The target is the 30S ribosomal protein S30 from Uliginosibacterium.

Target sequence: MKLAIKKISGTPLDHAVIAHIERRAEFALARLKLHVQQVQVGLIDLNGPRGGIDKCCQVQVKLAGEPALVVAETSEDSYAAINRAFSVASHLAARRIERRSHRRHPEMREMLQVPAIVG

Starting binder sequence: SMLEDDFDRFLELQKLGGKKILKKGSFKLDDMDVLYASATYKNKKGNTVPRQLYVFADPDNGGKIFEISIPDTYKDDAEKILRFVKENFFKQ

All structures are computed models of the binder with its target, and all binding outcomes are predictions drawn from them rather than measurements.

In step 1, the F89Y variant is predicted to bind as well as the starting design, which serves as the baseline. Binder F89 lies in a loop against target Q58, Q60 and V70, whereas tyrosine only grazes them. The looser contact has no apparent cost, and the baseline is unchanged.

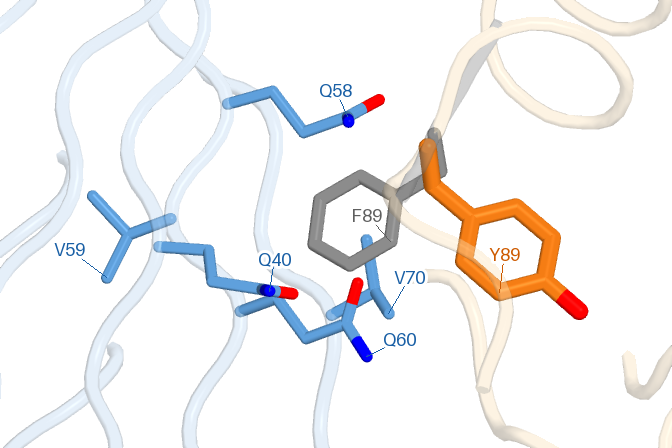
F89Y near target Q58, Q60 and V70, with the old side chain in gray, the new one in orange and target residues in blue. Throughout, dashed lines are the polar contacts of just the one model drawn; only those that persist from model to model count as bonds in the text.

Step 2 compares F66L+F84D with the baseline, and the predicted advantage goes to the baseline. Binder F66, in strand 4, rests on target V70, and binder F84, in helix 2, meets target I8 and I44. The variant cannot be placed reliably on the target. A charge facing two isoleucines is plausibly costly, but its effect cannot be separated from the loss of the ring at position 66.

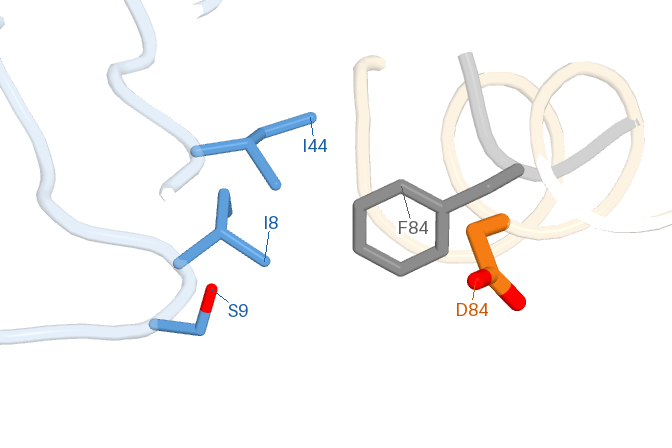
F84D beside target I8, S9 and I44.

After S69W in step 3, the binder is predicted to bind more loosely. Binder S69, in strand 4, pairs backbone to backbone with target A72 and makes a backbone hydrogen bond to target T74. The tryptophan variant yields no dependable model of the complex, possibly because its large ring crowds the paired strands.

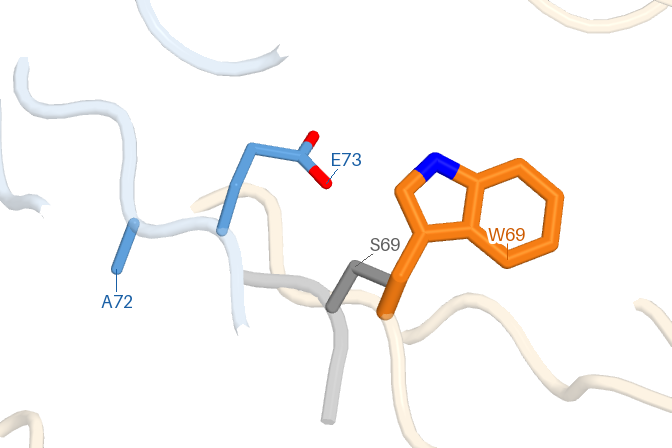
S69W beside target A72 and E73.

Against the baseline, S69F in step 4 loses on predicted binding. Its position on the target is again uncertain, so the fate of the bonds to target A72 and T74 is unknown. Both aromatic replacements suggest limited room here, and serine stays.

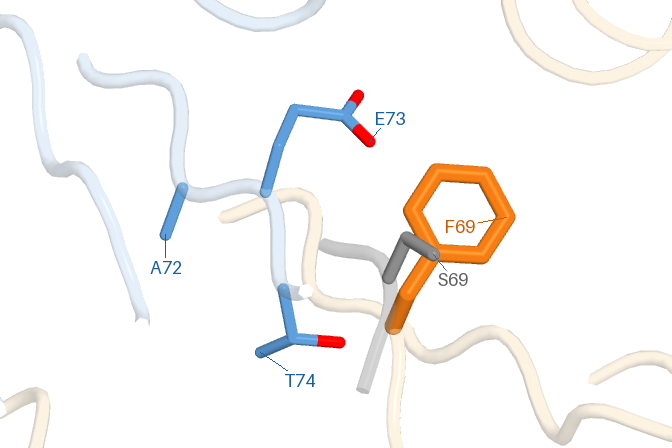
S69F beside target A72, E73 and T74.

In step 5, R9D is expected to improve binding greatly. Binder R9, in helix 1, touches target L92 and R95, bringing its positive charge close to that of R95. Aspartate instead forms salt bridges with target R95 and R99. Turning repulsion into attraction probably explains the gain, and this variant becomes the baseline.

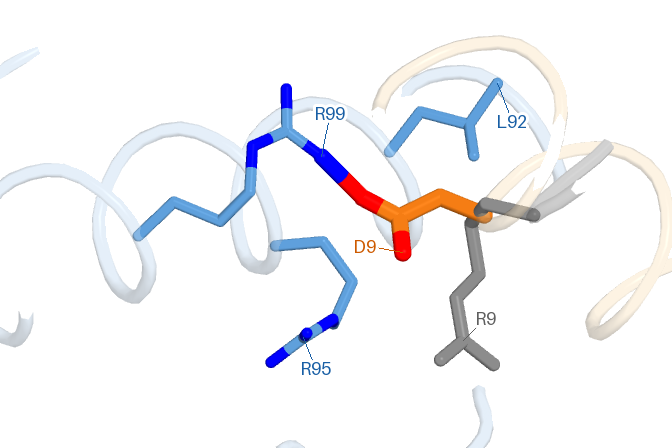
R9D with target L92, R95 and R99.

With E67A in place in step 6, the target is predicted to be engaged far better than by the baseline. Binder E67, in strand 4, lies against target L69 and L92. Alanine gives up these contacts but keeps the backbone hydrogen bonds with target V70 and A72. The likely benefit is that a carboxylate no longer has to shed water beside two leucines. Elsewhere, binder D5 gains a salt bridge with target R99. E67A is carried forward.

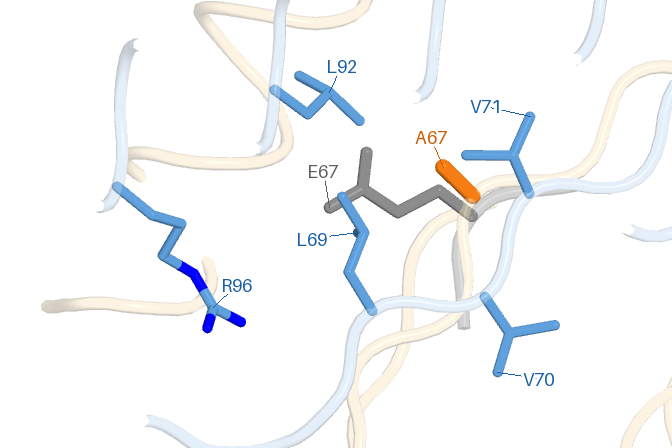
E67A among target L69, V70, V71, L92 and R96.

Versus this baseline, the I65V variant of step 7 is predicted to be an equally good binder. In strand 4, valine preserves the backbone pairing with target A68 and V70 and the contact with target L69, but no longer reaches target R96. That extra reach appears unimportant, and the baseline keeps I65.

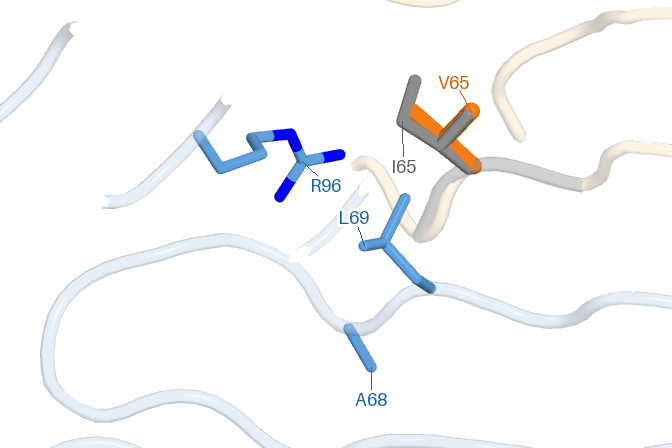
I65V near target A68, L69 and R96.

Step 8 sets L13F against the baseline, and the predicted result is a tie. Binder L13, in helix 1, contacts target V88 and H91, and phenylalanine extends this to target S87. The surface seems to accept a ring without rewarding it, and the replacement is not kept.

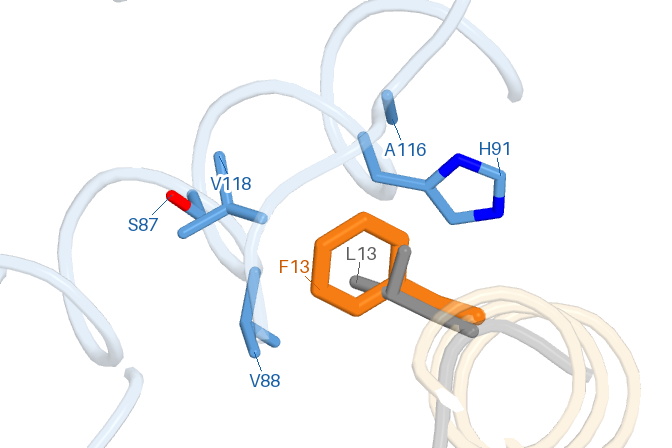
L13F near target S87, V88 and H91.

After L13M+F89S in step 9, the binder is predicted to bind more tightly. Methionine retains target V88 and H91 and adds S87. Binder F89, which in this baseline touches target I8 and has a backbone hydrogen bond to target K6, gives way to a serine that only skims target Q58, Q60 and V70. Binder Q14 also gains a hydrogen bond to target E73. Neither replacement can be credited alone, and reaching target S87 is an incomplete explanation, since L13F does so too. Both enter the baseline.

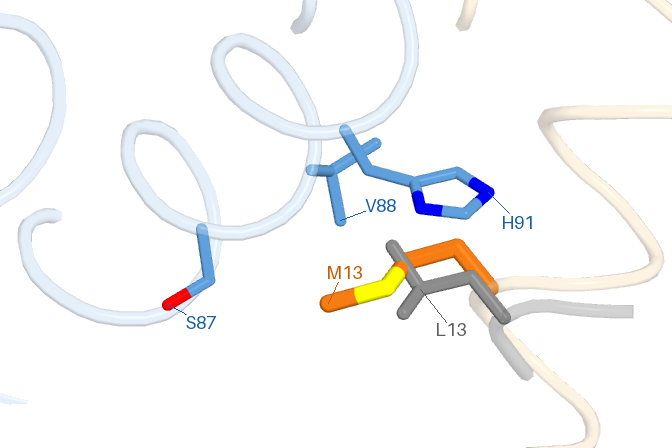
L13M near target S87, V88 and H91.

Against the new baseline, Q14D in step 10 ties on computed binding. Binder Q14, in helix 1, hydrogen-bonds to target E73 and R84, while aspartate forms a salt bridge with R84 alone. The charge pair may simply offset the lost bonding, and Q14 remains.

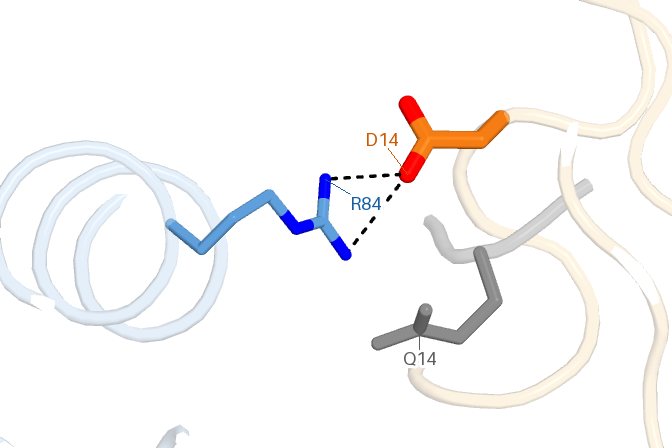
Q14D near target R84, with the old binder superimposed on the new pose.

In step 11, R51M+V85A is expected to weaken binding. Binder R51, in strand 3, donates a hydrogen bond to the backbone of target T74, which a methionine side chain cannot do. Binder V85, in helix 2, lightly brushes target I44, Q58 and A72, and alanine brushes only Q58. Binder Y74 also loses its contacts with target P49 and D54. The missing hydrogen bonds may contribute, but neither replacement is tested alone, and the pair is dropped.

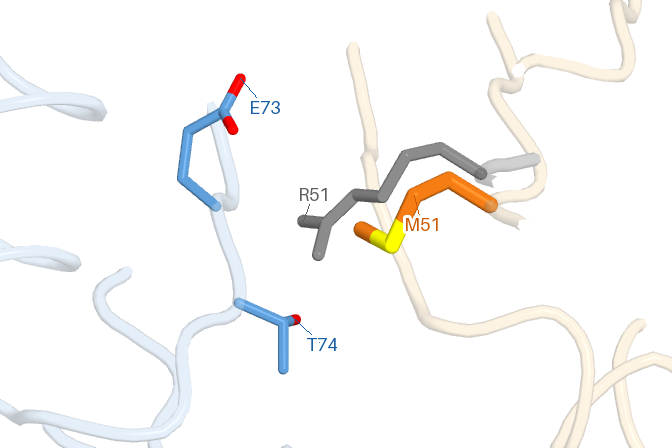
R51M beside target E73 and T74.

With F10W in place in step 12, modelled binding matches that of the baseline. Binder F10, in helix 1, sits against target V88 and L92, while tryptophan keeps only V88. The larger ring seems to find no additional nonpolar surface, and F10 is retained.

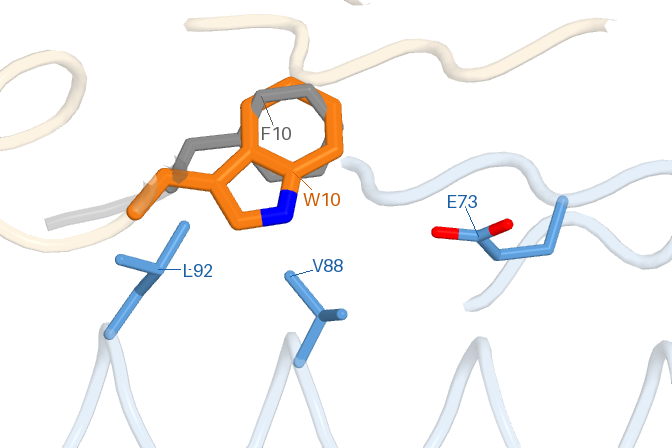
F10W with target E73, V88 and L92.

The Q14M variant of step 13 is expected to be as good a binder as the baseline. Methionine gives up glutamine's hydrogen bonds to target E73 and R84 and makes only marginal contact with target E73 and V88. Together with Q14D, this suggests that those bonds add little overall. The baseline stands.

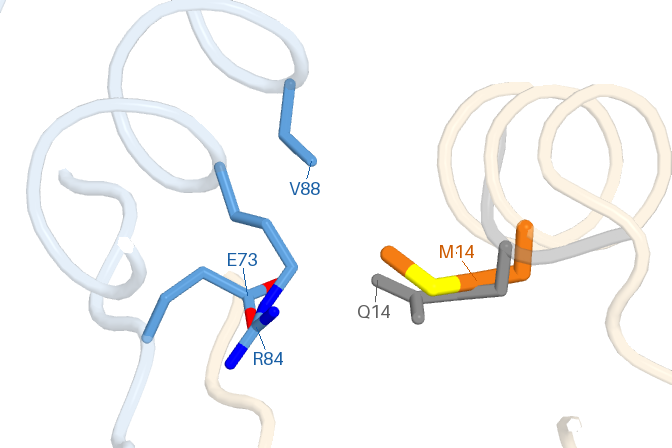
Q14M with target E73, R84 and V88.

Step 14 compares M13N+F66Y with the baseline, and the prediction is a tie. Asparagine still meets target V88 and H91 and now hydrogen-bonds to target S87, while tyrosine rests on target V70 as phenylalanine does. Both sites appear to tolerate added polarity, although opposing effects could cancel. Neither replacement is kept.

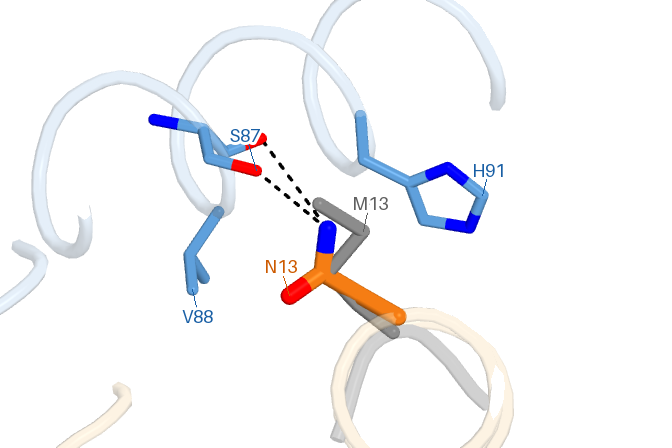
M13N near target S87, V88 and H91.

After F90Q in step 15, the binder is predicted to bind as before. Binder F90, in a loop, covers target K6, Q40, V41 and G42, whereas glutamine makes no lasting contact. Binder V85 gains contact with target Q58, but the contacts do not clearly explain why the ring is dispensable. F90 stays in the baseline.

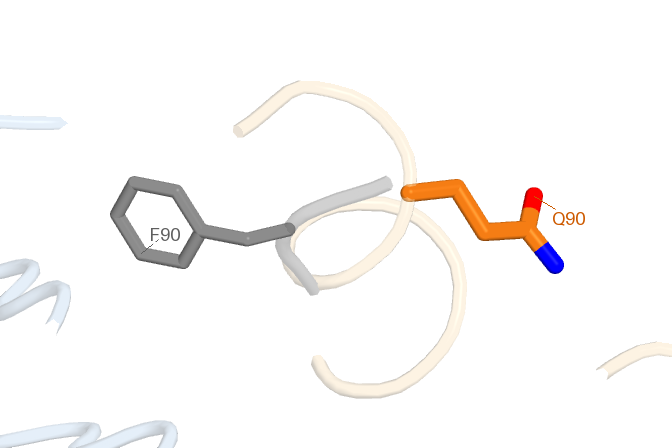
F90Q with the old binder superimposed on the new pose and no target residue near enough to draw.

Against the baseline, I65M in step 16 comes out even on modelled binding. Methionine keeps the backbone hydrogen bonds with target A68 and V70 and adds contact with target L69. As with valine, the strand pairing seems to matter more than the choice of nonpolar side chain, and I65 is retained.

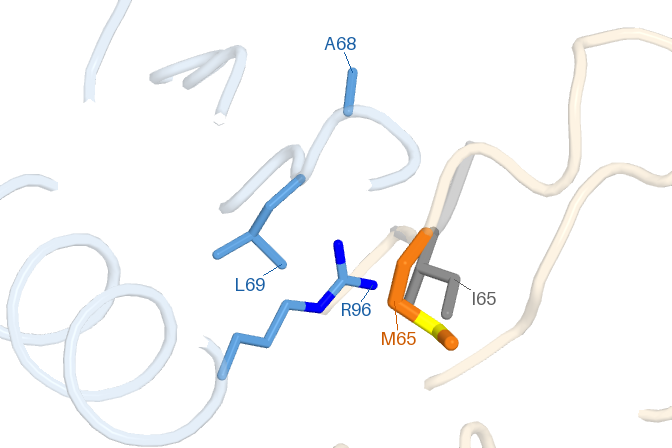
I65M near target A68, L69 and R96.

In step 17, T73Q is expected to leave binding as is. Threonine and glutamine at this binder loop position both touch target P49. The longer side chain finds no new partner, which may explain the tie, and it is not adopted.

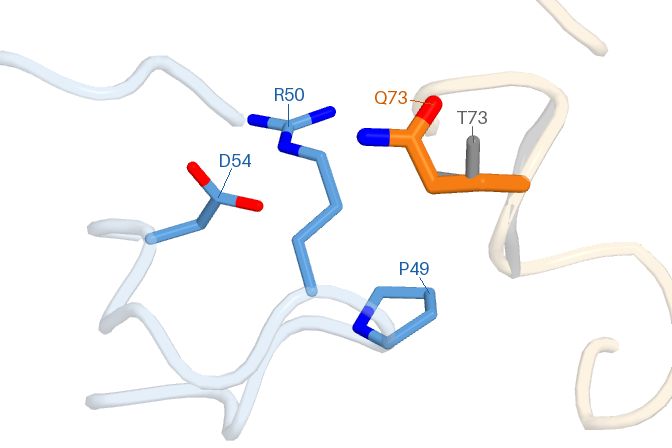
T73Q near target P49, R50 and D54.

With D6A in place in step 18, the target is predicted to be engaged as well as by the baseline. Binder D6, in helix 1, forms a salt bridge with target R96, while alanine has no stable partner. The bridge may be expendable because binder D5 and D9 still supply negative charge nearby. The baseline is unchanged.

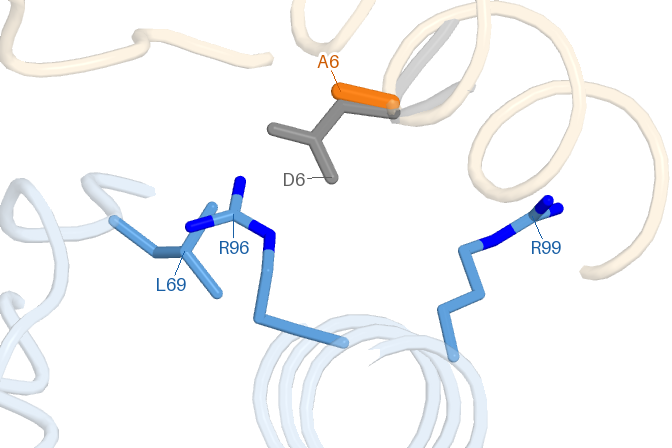
D6A near target L69, R96 and R99.

The best design overall is that of step 9, which carries R9D+L13M+E67A+F89S and is predicted to bind far better than the starting design.

Final binder sequence: SMLEDDFDDFLEMQKLGGKKILKKGSFKLDDMDVLYASATYKNKKGNTVPRQLYVFADPDNGGKIFAISIPDTYKDDAEKILRFVKENSFKQ

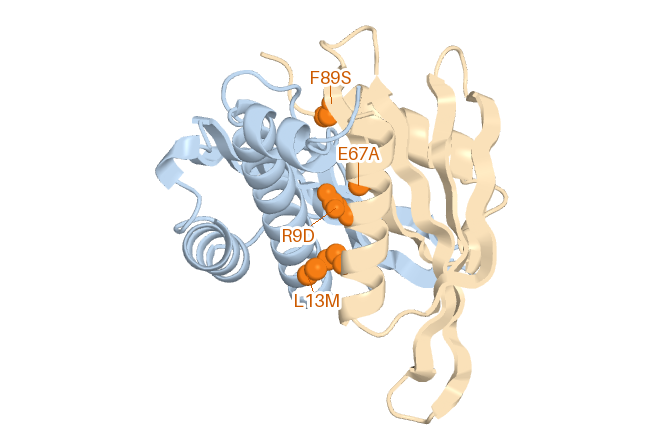
The whole final complex, with the target in pale blue, the binder in pale orange and side chains that differ from the start as orange spheres.

The predictions favor a binder whose strand 4 pairs with target A68, V70 and A72 through the backbone of binder positions 65, 67 and 69. Position 65 accepts isoleucine, valine or methionine. Position 67, close to target L69 and L92, strongly prefers a small nonpolar alanine to glutamate, and position 69 prefers serine to a bulky aromatic. On binder helix 1, the clearest preference is for an acidic residue at position 9, facing target R95 and R99. Binder F10 and M13 cover the neighbouring surface around target V88, although M13 is favored only as tested, together with S89.

The models also support keeping large nonpolar groups at binder positions 66 and 84, a hydrogen-bond donor at 51 and valine at 85, with the caution that this evidence comes from paired replacements. Binder positions 6, 14, 73 and 90 are indifferent to the replacements tried, so a contact gained or lost need not change predicted binding. The main features to avoid are positive charge beside target R95, a carboxylate against the target's nonpolar side chains, and aromatic bulk at binder position 69.